Q: The target is a DUF4188 domain-containing protein: MRRVVASLPDGNAELCLVRMGFQVRGLSGWFHARTLRAAIARDADRAVAEGAGLLGSESFTIARGHFGVLQYWRSFDALDAWSHRPPHSEWWRAAVDRMRRKQDLGVYHEVFLVPAANLESIYLDCEPAGLARFGKLGEPVGPSTTARGRLGMMRR

The starting nanobody, numbered sequentially along its chain, is: DVQLVESGGGSVQAGGSLRLSCAASGKLLFSNSMGWFRQAPGKEREGVAAGYSLGGRTYYADSVKGRFTVSLDNAENTVYLQMNSLKPEDTALYYCAANDGPGLGGLKAESIFYWGQGTQVTVSS

Predicted structure:
Amino acid sequence: MRRVVASLPDGNAELCLVRMGFQVRGLSGWFHARTLRAAIARDADRAVAEGAGLLGSESFTIARGHFGVLQYWRSFDALDAWSHRPPHSEWWRAAVDRMRRKQDLGVYHEVFLVPAANLESIYLDCEPAGLARFGKLGEPVGPSTTARGRLGMMRR
Amino acid sequence: DVQLVESGGGSVQAGGSLRLSCAASGKLLFSNSMGWFRQAPGKEREGVAAGYSLGGRTYYADSVKGRFTVSLDNAENTVYLQMNSLKPEDTALYYCAANDGPGLGGLKAESIFYWGQGTQVTVSS
Repeated sequence: MRRVVASLPDGNAELCLVRMGFQVRGLSGWFHARTLRAAIARDADRAVAEGAGLLGSESFTIARGHFGVLQYWRSFDALDAWSHRPPHSEWWRAAVDRMRRKQDLGVYHEVFLVPAANLESIYLDCEPAGLARFGKLGEPVGPSTTARGRLGMMRR
Repeated sequence: DVQLVESGGGSVQAGGSLRLSCAASGKLLFSNSMGWFRQAPGKEREGVAAGYSLGGRTYYADSVKGRFTVSLDNAENTVYLQMNSLKPEDTALYYCAANDGPGLGGLKAESIFYWGQGTQVTVSS
């Protein structure tokens, strides 16, 4: 069994994780969600290309009509600056205005600020996912062979 | 539509105090992050203070740190600015600001979705 641990890239003191989800109601909700997903994906590609601080982006699906994206930002300040600049601010403002007029799509987001010291991970025979897609990879050795050790190495 | 209504502005002698408040009359969809900007005559509108819902975070411009306190009442969509030890340099039109998002765009004026009408603060020497 191949074991891998991942940590933040060198120099990153924290991680800002954004989970943005969609809950579709009706056919018009599906079209609205499709438009938003496309805009989010294009915006993520631009954020990476411009070095804005987006470390990685992954899609998720919970159930029929419930899906979204996880975005890994190097800091809250990077997320905040990017998400409120054109063209992101323009398409987001339009989306919010539509949602006030139509109740065909539920949208939520969750923002988590995690100090580097409060992160631990282990991957067992996995393709790269989450932190492993952009983080610093290693093998668990000594204290890092357990979750307690991985967190205790960071001294909470 | 979301509308922001400020109150609490006025005139005061240097060293005095004022408390501003701002309530959103509509419903913000995502954010309980609200803040204050100001614009003195002949100057650019500048960020003053922000209250972020994320972990109770606050942010202050260097020029007001230690003198101003921002507080956010998430349940009422209301932000307050307690201004103490006021100086003539604090004279400006103070604007309430809010977004439908997790923050206020690093307190950049171009990042703000909703503005109040402004309330005048005048500090005489």

A: Every structure and outcome here is a computational prediction, not a laboratory measurement.

Q: The first trial puts tryptophan in place of Gly105 and asparagine in place of Gly106 in the binder's CDR3 loop. Both glycine backbones hydrogen-bond to target Asp80. Is predicted binding tighter or weaker?

A: Far weaker, with no reliable pose. Side chains may crowd this close approach, though neither mutation can be blamed alone. The starting design remains the template, our running best.

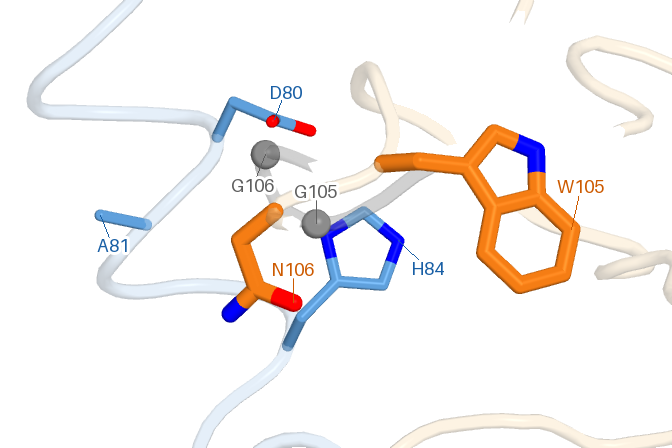
Tryptophan and asparagine in place of binder Gly105 and Gly106, near target Asp80, Ala81 and His84, with old residues gray, new ones orange and the target's blue. The close-ups each come from a single predicted structure, whose polar contacts are dashed; the text counts only contacts that most of the models share.

Q: Would glutamine in place of CDR3's Ile112, which only grazes target Arg93, improve on the template?

A: No, a large predicted setback. The binder cannot be placed confidently. So slight a contact doesn't explain this; perhaps isoleucine supports the loop's shape.

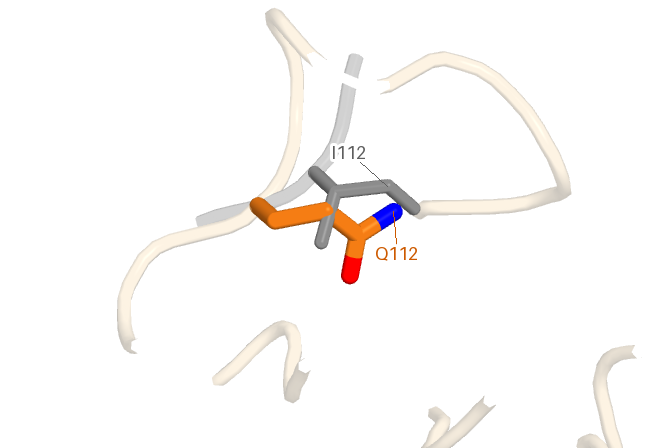
Glutamine in place of binder Ile112, with no target residue close enough to draw.

Q: The backbones of binder Gly103 and Gly105 hydrogen-bond to target His84 and Asp80, respectively. Do lysine in place of Gly103 and threonine in place of Gly105 strengthen predicted binding?

A: No, it appears much weaker, and the pose is uncertain. This stretch may need glycine's smallness or flexibility at one or both positions.

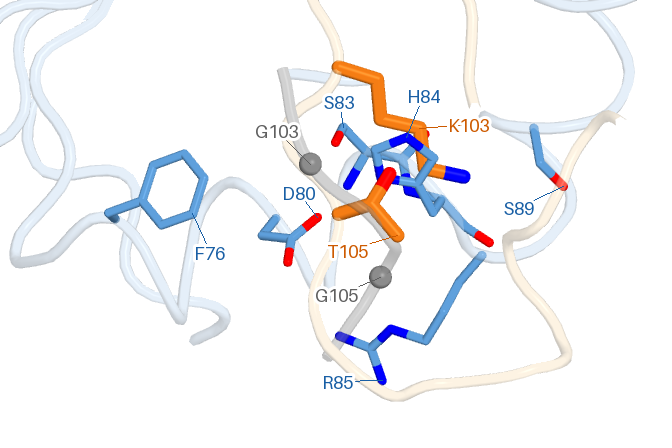
Lysine and threonine in place of binder Gly103 and Gly105, overlaid on the template's pose near target Asp80 and His84.

Q: CDR3's Pro102 rests against target Phe76 and Leu79, while binder Lys108 has no steady partner. Assess phenylalanine in place of Pro102 with arginine in place of Lys108.

A: Likely to gain affinity, so this becomes the template. Phe102 keeps proline's partners and adds target Val18, His109 and Val111, while Arg108 merely brushes target Ala81 and Arg85. Binder Tyr52 gains a hydrogen bond to target Asp80, though binder Leu29 and Phe30 lose some packing. The aromatic ring plausibly fills a largely hydrophobic pocket, but its contribution isn't isolated.

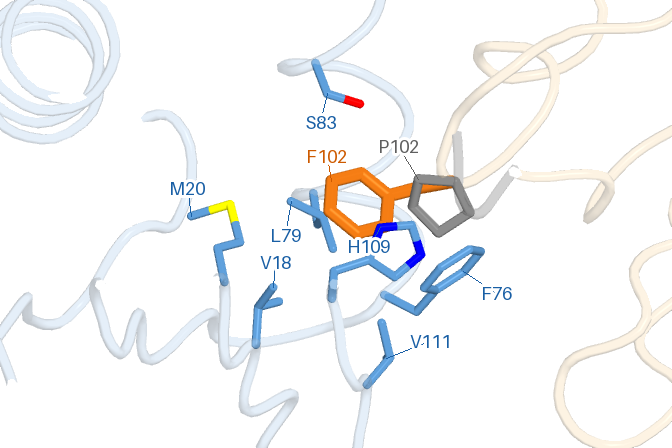
Phenylalanine in place of binder Pro102, among target Val18, Phe76, Leu79, His109 and Val111.

Q: CDR3's Asn99 hydrogen-bonds to target His84. In which direction does glutamate in its place push binding?

A: Sharply downward in the prediction, leaving no dependable pose. A longer, charged side chain may not fit where the neutral amide does.

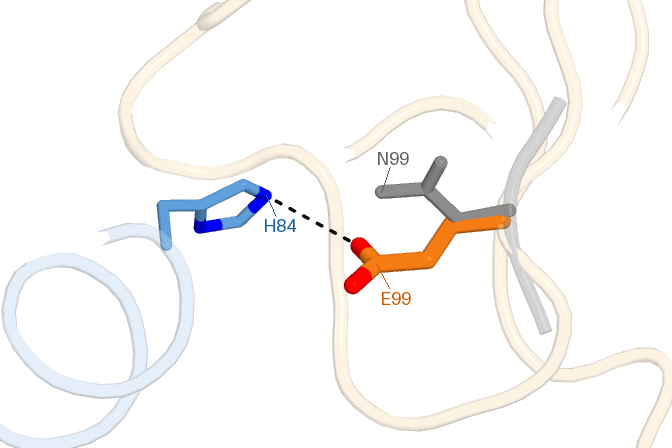
Glutamate in place of binder Asn99, beside target His84.

Q: In this template, binder Ile112 makes a backbone hydrogen bond to target Arg93. With glutamate in its place, does the nanobody bind more or less avidly?

A: Far less avidly, as modelled, with no convincing pose despite the nearby positive charge. Together with the glutamine result, this suggests that isoleucine's hydrophobic side chain helps organize CDR3.

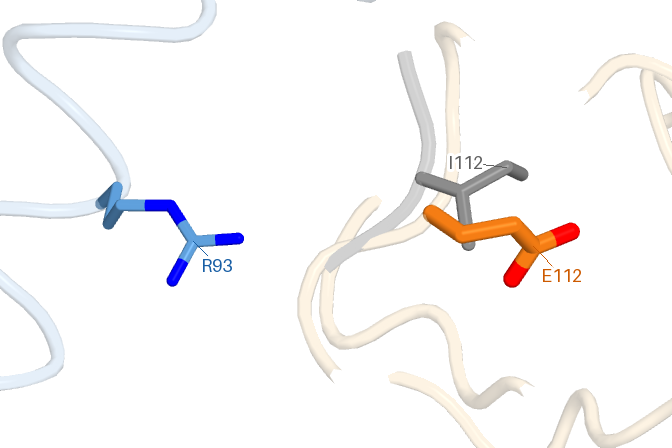
Glutamate in place of binder Ile112, beside target Arg93.

Q: Would aspartate in place of CDR1's Leu29, which lies against target Arg100, be an improvement?

A: No, a predicted setback. Aspartate hardly reaches that arginine. Binder Phe30 gains packing on target Val96, but CDR3 loses contacts with target Trp92, Arg93 and Val96. Leucine's fit against the arginine seems more useful than an opposite charge.

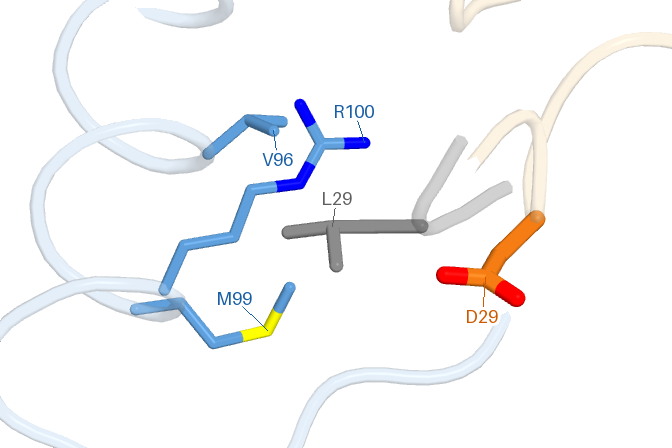
Aspartate in place of binder Leu29, near target Val96, Met99 and Arg100.

Q: Binder Asp100 salt-bridges target Arg100, touches Val96 and makes a backbone hydrogen bond to Trp92; binder Phe102 occupies the pocket. Is a variant with glutamine in place of Asp100 and asparagine in place of Phe102 predicted to bind more strongly?

A: No, it appears to bind far more weakly, without a trustworthy pose. Losing the charge, the hydrophobic ring or both could be responsible.

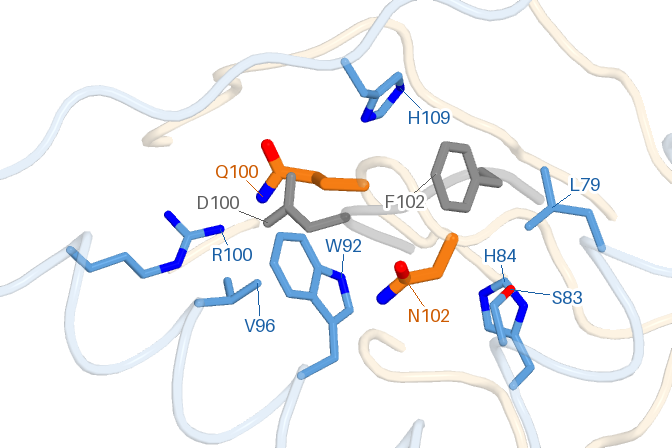
Glutamine and asparagine in place of binder Asp100 and Phe102, overlaid on the template's pose near target Leu79, Trp92 and Arg100.

Q: CDR2's Leu54 sits against target Phe76, Val111 and Leu113. Assess isoleucine in place of Leu54, together with glutamate in place of the binder's salt-bridging Asp100.

A: Affinity is expected to rise, and both mutations enter the template. Each new residue keeps its predecessor's partners, so the contacts don't explain the gain. Glutamate's extra reach might suit the salt bridge.

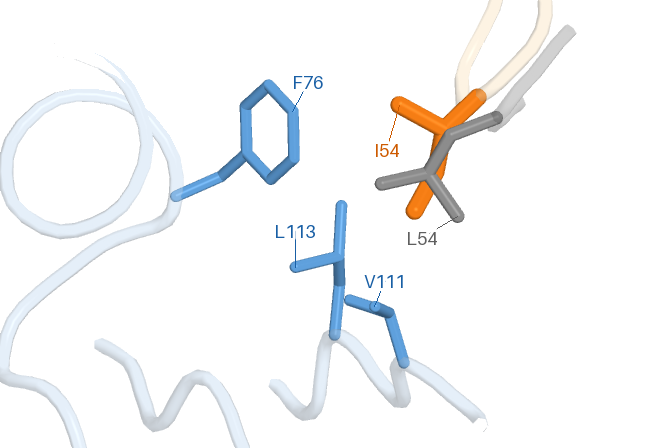
Isoleucine in place of binder Leu54, against target Phe76, Val111 and Leu113.

Q: CDR3's Ser111 touches target His84 and hydrogen-bonds to its backbone. Which way does asparagine in place of Ser111 push binding?

A: Upward, by prediction, making this the new template. Asparagine keeps the hydrogen bond and also touches and hydrogen-bonds to target Ser89. Bridging both residues probably outweighs the contact that binder Phe30 loses with target His109.

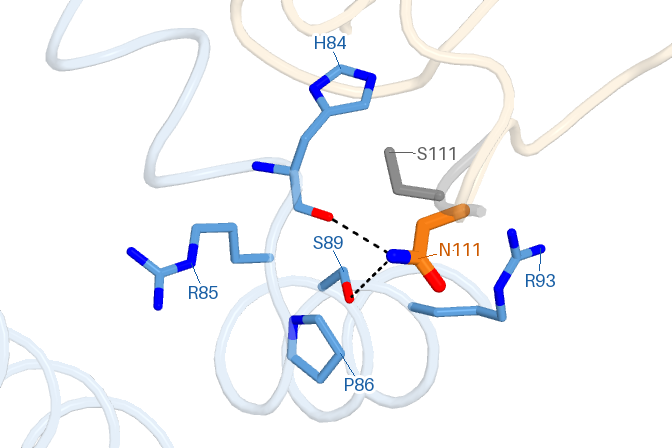
Asparagine in place of binder Ser111, near target His84, Pro86 and Ser89.

Q: Binder Leu29 contacts target Arg100, and CDR3's Phe113 covers target Trp92, Arg93 and Val96. Is binding more or less avid with tryptophan in place of Leu29 and glutamate in place of Phe113?

A: Much less avid, as computed. Trp29 finds no steady partner, and Glu113 only skims target His84 and Arg93. CDR2 also loses contacts, despite added packing elsewhere. Stripping an aromatic ring from this helical surface could be costly, as could tryptophan's bulk.

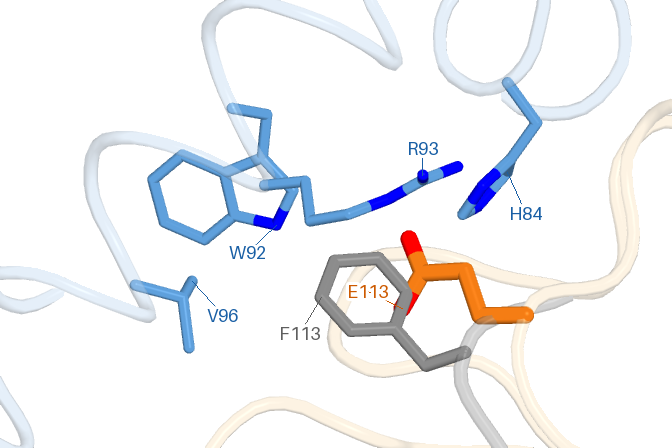
Glutamate in place of binder Phe113, near target His84, Trp92, Arg93 and Val96.

Q: Would glutamate alone in place of binder Leu29, next to target Arg100, improve the template?

A: No, a major setback is predicted. Glu29 makes no lasting contact, CDR3's hydrogen bonds to target His84 rearrange, and binder Phe113 leaves target Trp92. Again, a nearby opposite charge seems a poor substitute for leucine's packing.

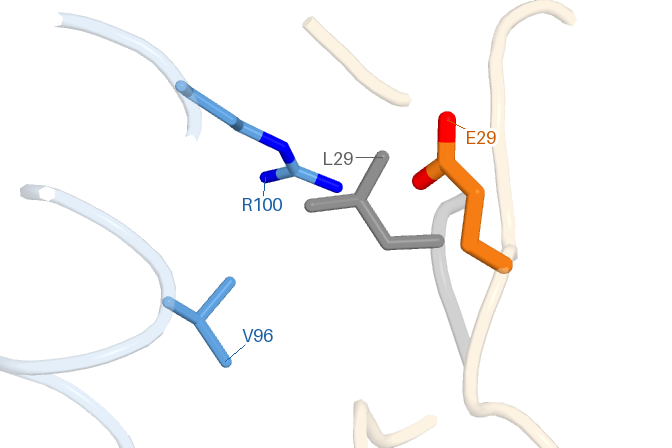
Glutamate in place of binder Leu29, near target Val96 and Arg100.

Q: Binder Phe102 fills the pocket, and binder Gly105 now hydrogen-bonds through its backbone to target Asp80 and His84. Do valine in place of Phe102 and asparagine in place of Gly105 strengthen predicted binding?

A: No, it appears weaker. Val102 reaches only target Leu79 and Asp80. Asn105 keeps the Asp80 bond but merely rests against His84, and CDR2 loses contacts. An underfilled pocket is a plausible cause, though either mutation could contribute.

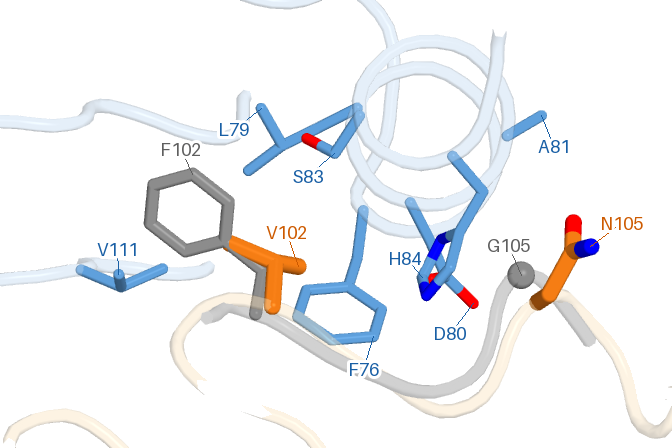
Valine and asparagine in place of binder Phe102 and Gly105, near target Phe76, Leu79, Asp80 and His84.

Q: CDR3's Leu104 hydrogen-bonds to target Asp80 through its backbone. Is glutamine in its place likely to gain or lose affinity?

A: A loss is expected. Gln104 keeps that bond and adds a backbone bond to target His84, but binder Gly103 loses its bond to Asp80. Leucine may help hold the neighboring glycines in position.

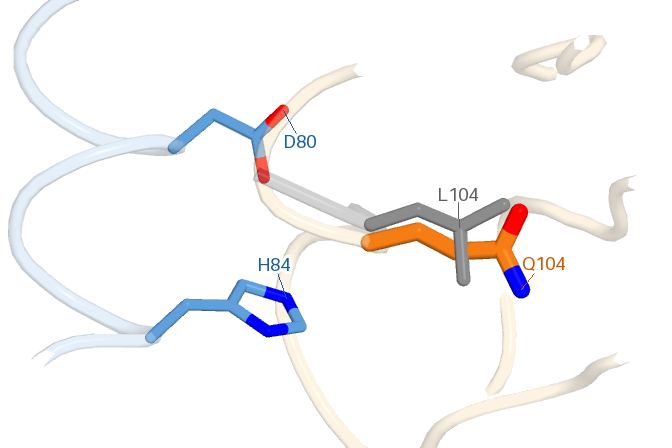
Glutamine in place of binder Leu104, beside target Asp80 and His84.

Q: Binder Ile54 touches target Phe76, Val111 and Leu113. Where does restoring leucine in its place push binding?

A: Nowhere; predicted binding stays about level, and the template keeps isoleucine. Leucine retains target Phe76 and Leu113 but loses Val111. Either side chain seems adequate, which suggests that binder Glu100 drives the earlier paired gain.

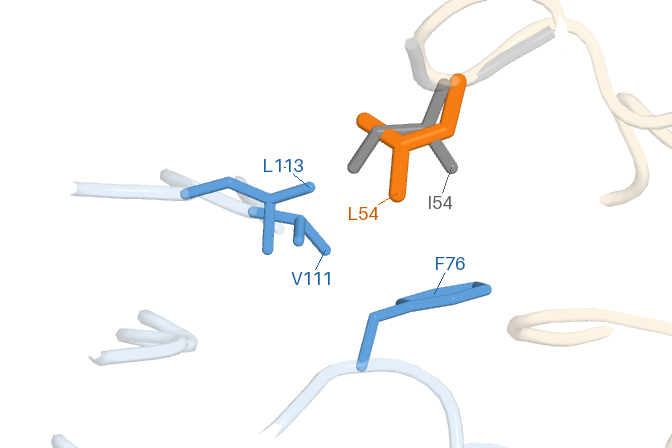
Leucine in place of binder Ile54, near target Phe76, Val111 and Leu113.

Q: CDR2's Arg57 forms salt bridges with target Glu14 and Asp77 and leans on Phe76. Does tyrosine in its place make binding more or less avid?

A: Less avid, in the prediction. Tyrosine lies against target Phe76 and Leu113, but that packing apparently cannot make up for the lost salt bridges.

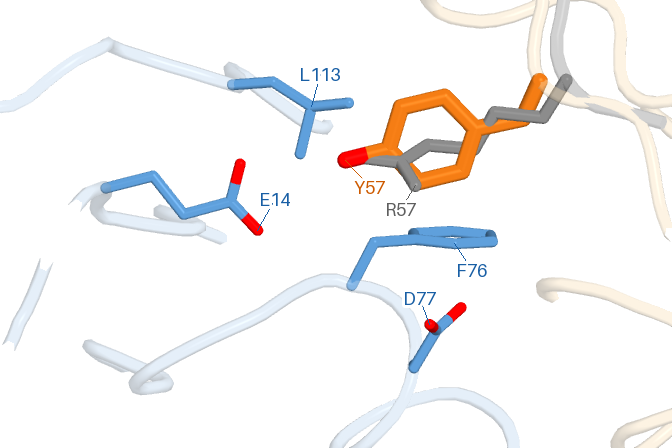
Tyrosine in place of binder Arg57, near target Glu14, Phe76, Asp77 and Leu113.

Q: Binder Leu104 and Ile112 make backbone hydrogen bonds to target Asp80 and Arg93, respectively. Would serine in place of Leu104 with tyrosine in place of Ile112 be an improvement?

A: No, a large predicted setback, with no well-defined pose. Both positions also suffer under single mutations, so either change might disturb the loop.

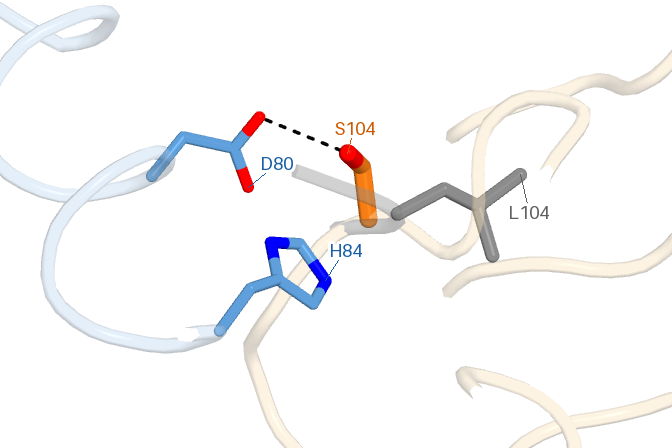
Serine in place of binder Leu104, near target Asp80 and His84.

Q: Which design is best overall?

A: The current template, carrying Ile54, Glu100, Phe102, Arg108 and Asn111. It is predicted to bind far better than the start, with moderate confidence in its interface. Its sequence is: DVQLVESGGGSVQAGGSLRLSCAASGKLLFSNSMGWFRQAPGKEREGVAAGYSIGGRTYYADSVKGRFTVSLDNAENTVYLQMNSLKPEDTALYYCAANEGFGLGGLRAENIFYWGQGTQVTVSS

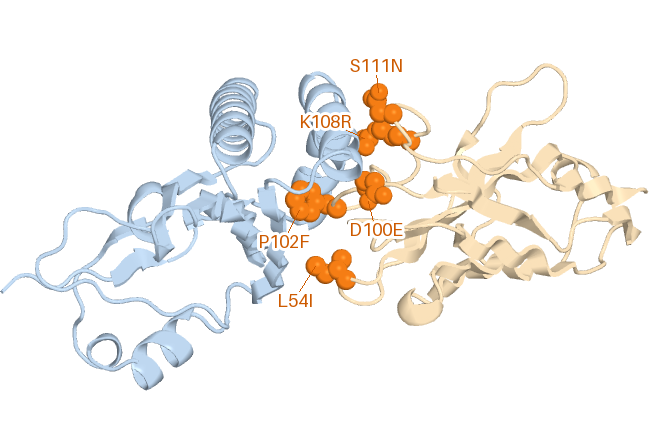
The whole final complex, with the target pale blue, the binder pale orange and side chains that differ from the start as orange spheres.

Q: What does this target want from a binder?

A: The predictions favor hydrophobic packing flanked by well-placed polar groups. That means an aromatic ring at binder position 102 for the pocket around target Phe76 and Leu79, isoleucine or leucine at binder position 54, and probably binder Phe113 against target Trp92 and Val96.

Among polar residues, they favor binder Glu100 facing target Arg100, binder Arg57 facing target Glu14 and Asp77, and binder Asn99 and Asn111 at target His84, with Asn111 also reaching target Ser89.

They also favor keeping binder Gly103, Gly105 and Gly106, whose backbones gather around target Asp80, although those are only changed in paired mutations. They disfavor acidic replacements for binder Leu29 or Asn99, and polar replacements for binder Leu104 or Ile112, whose side chains seem to matter even though their contacts run through the backbone.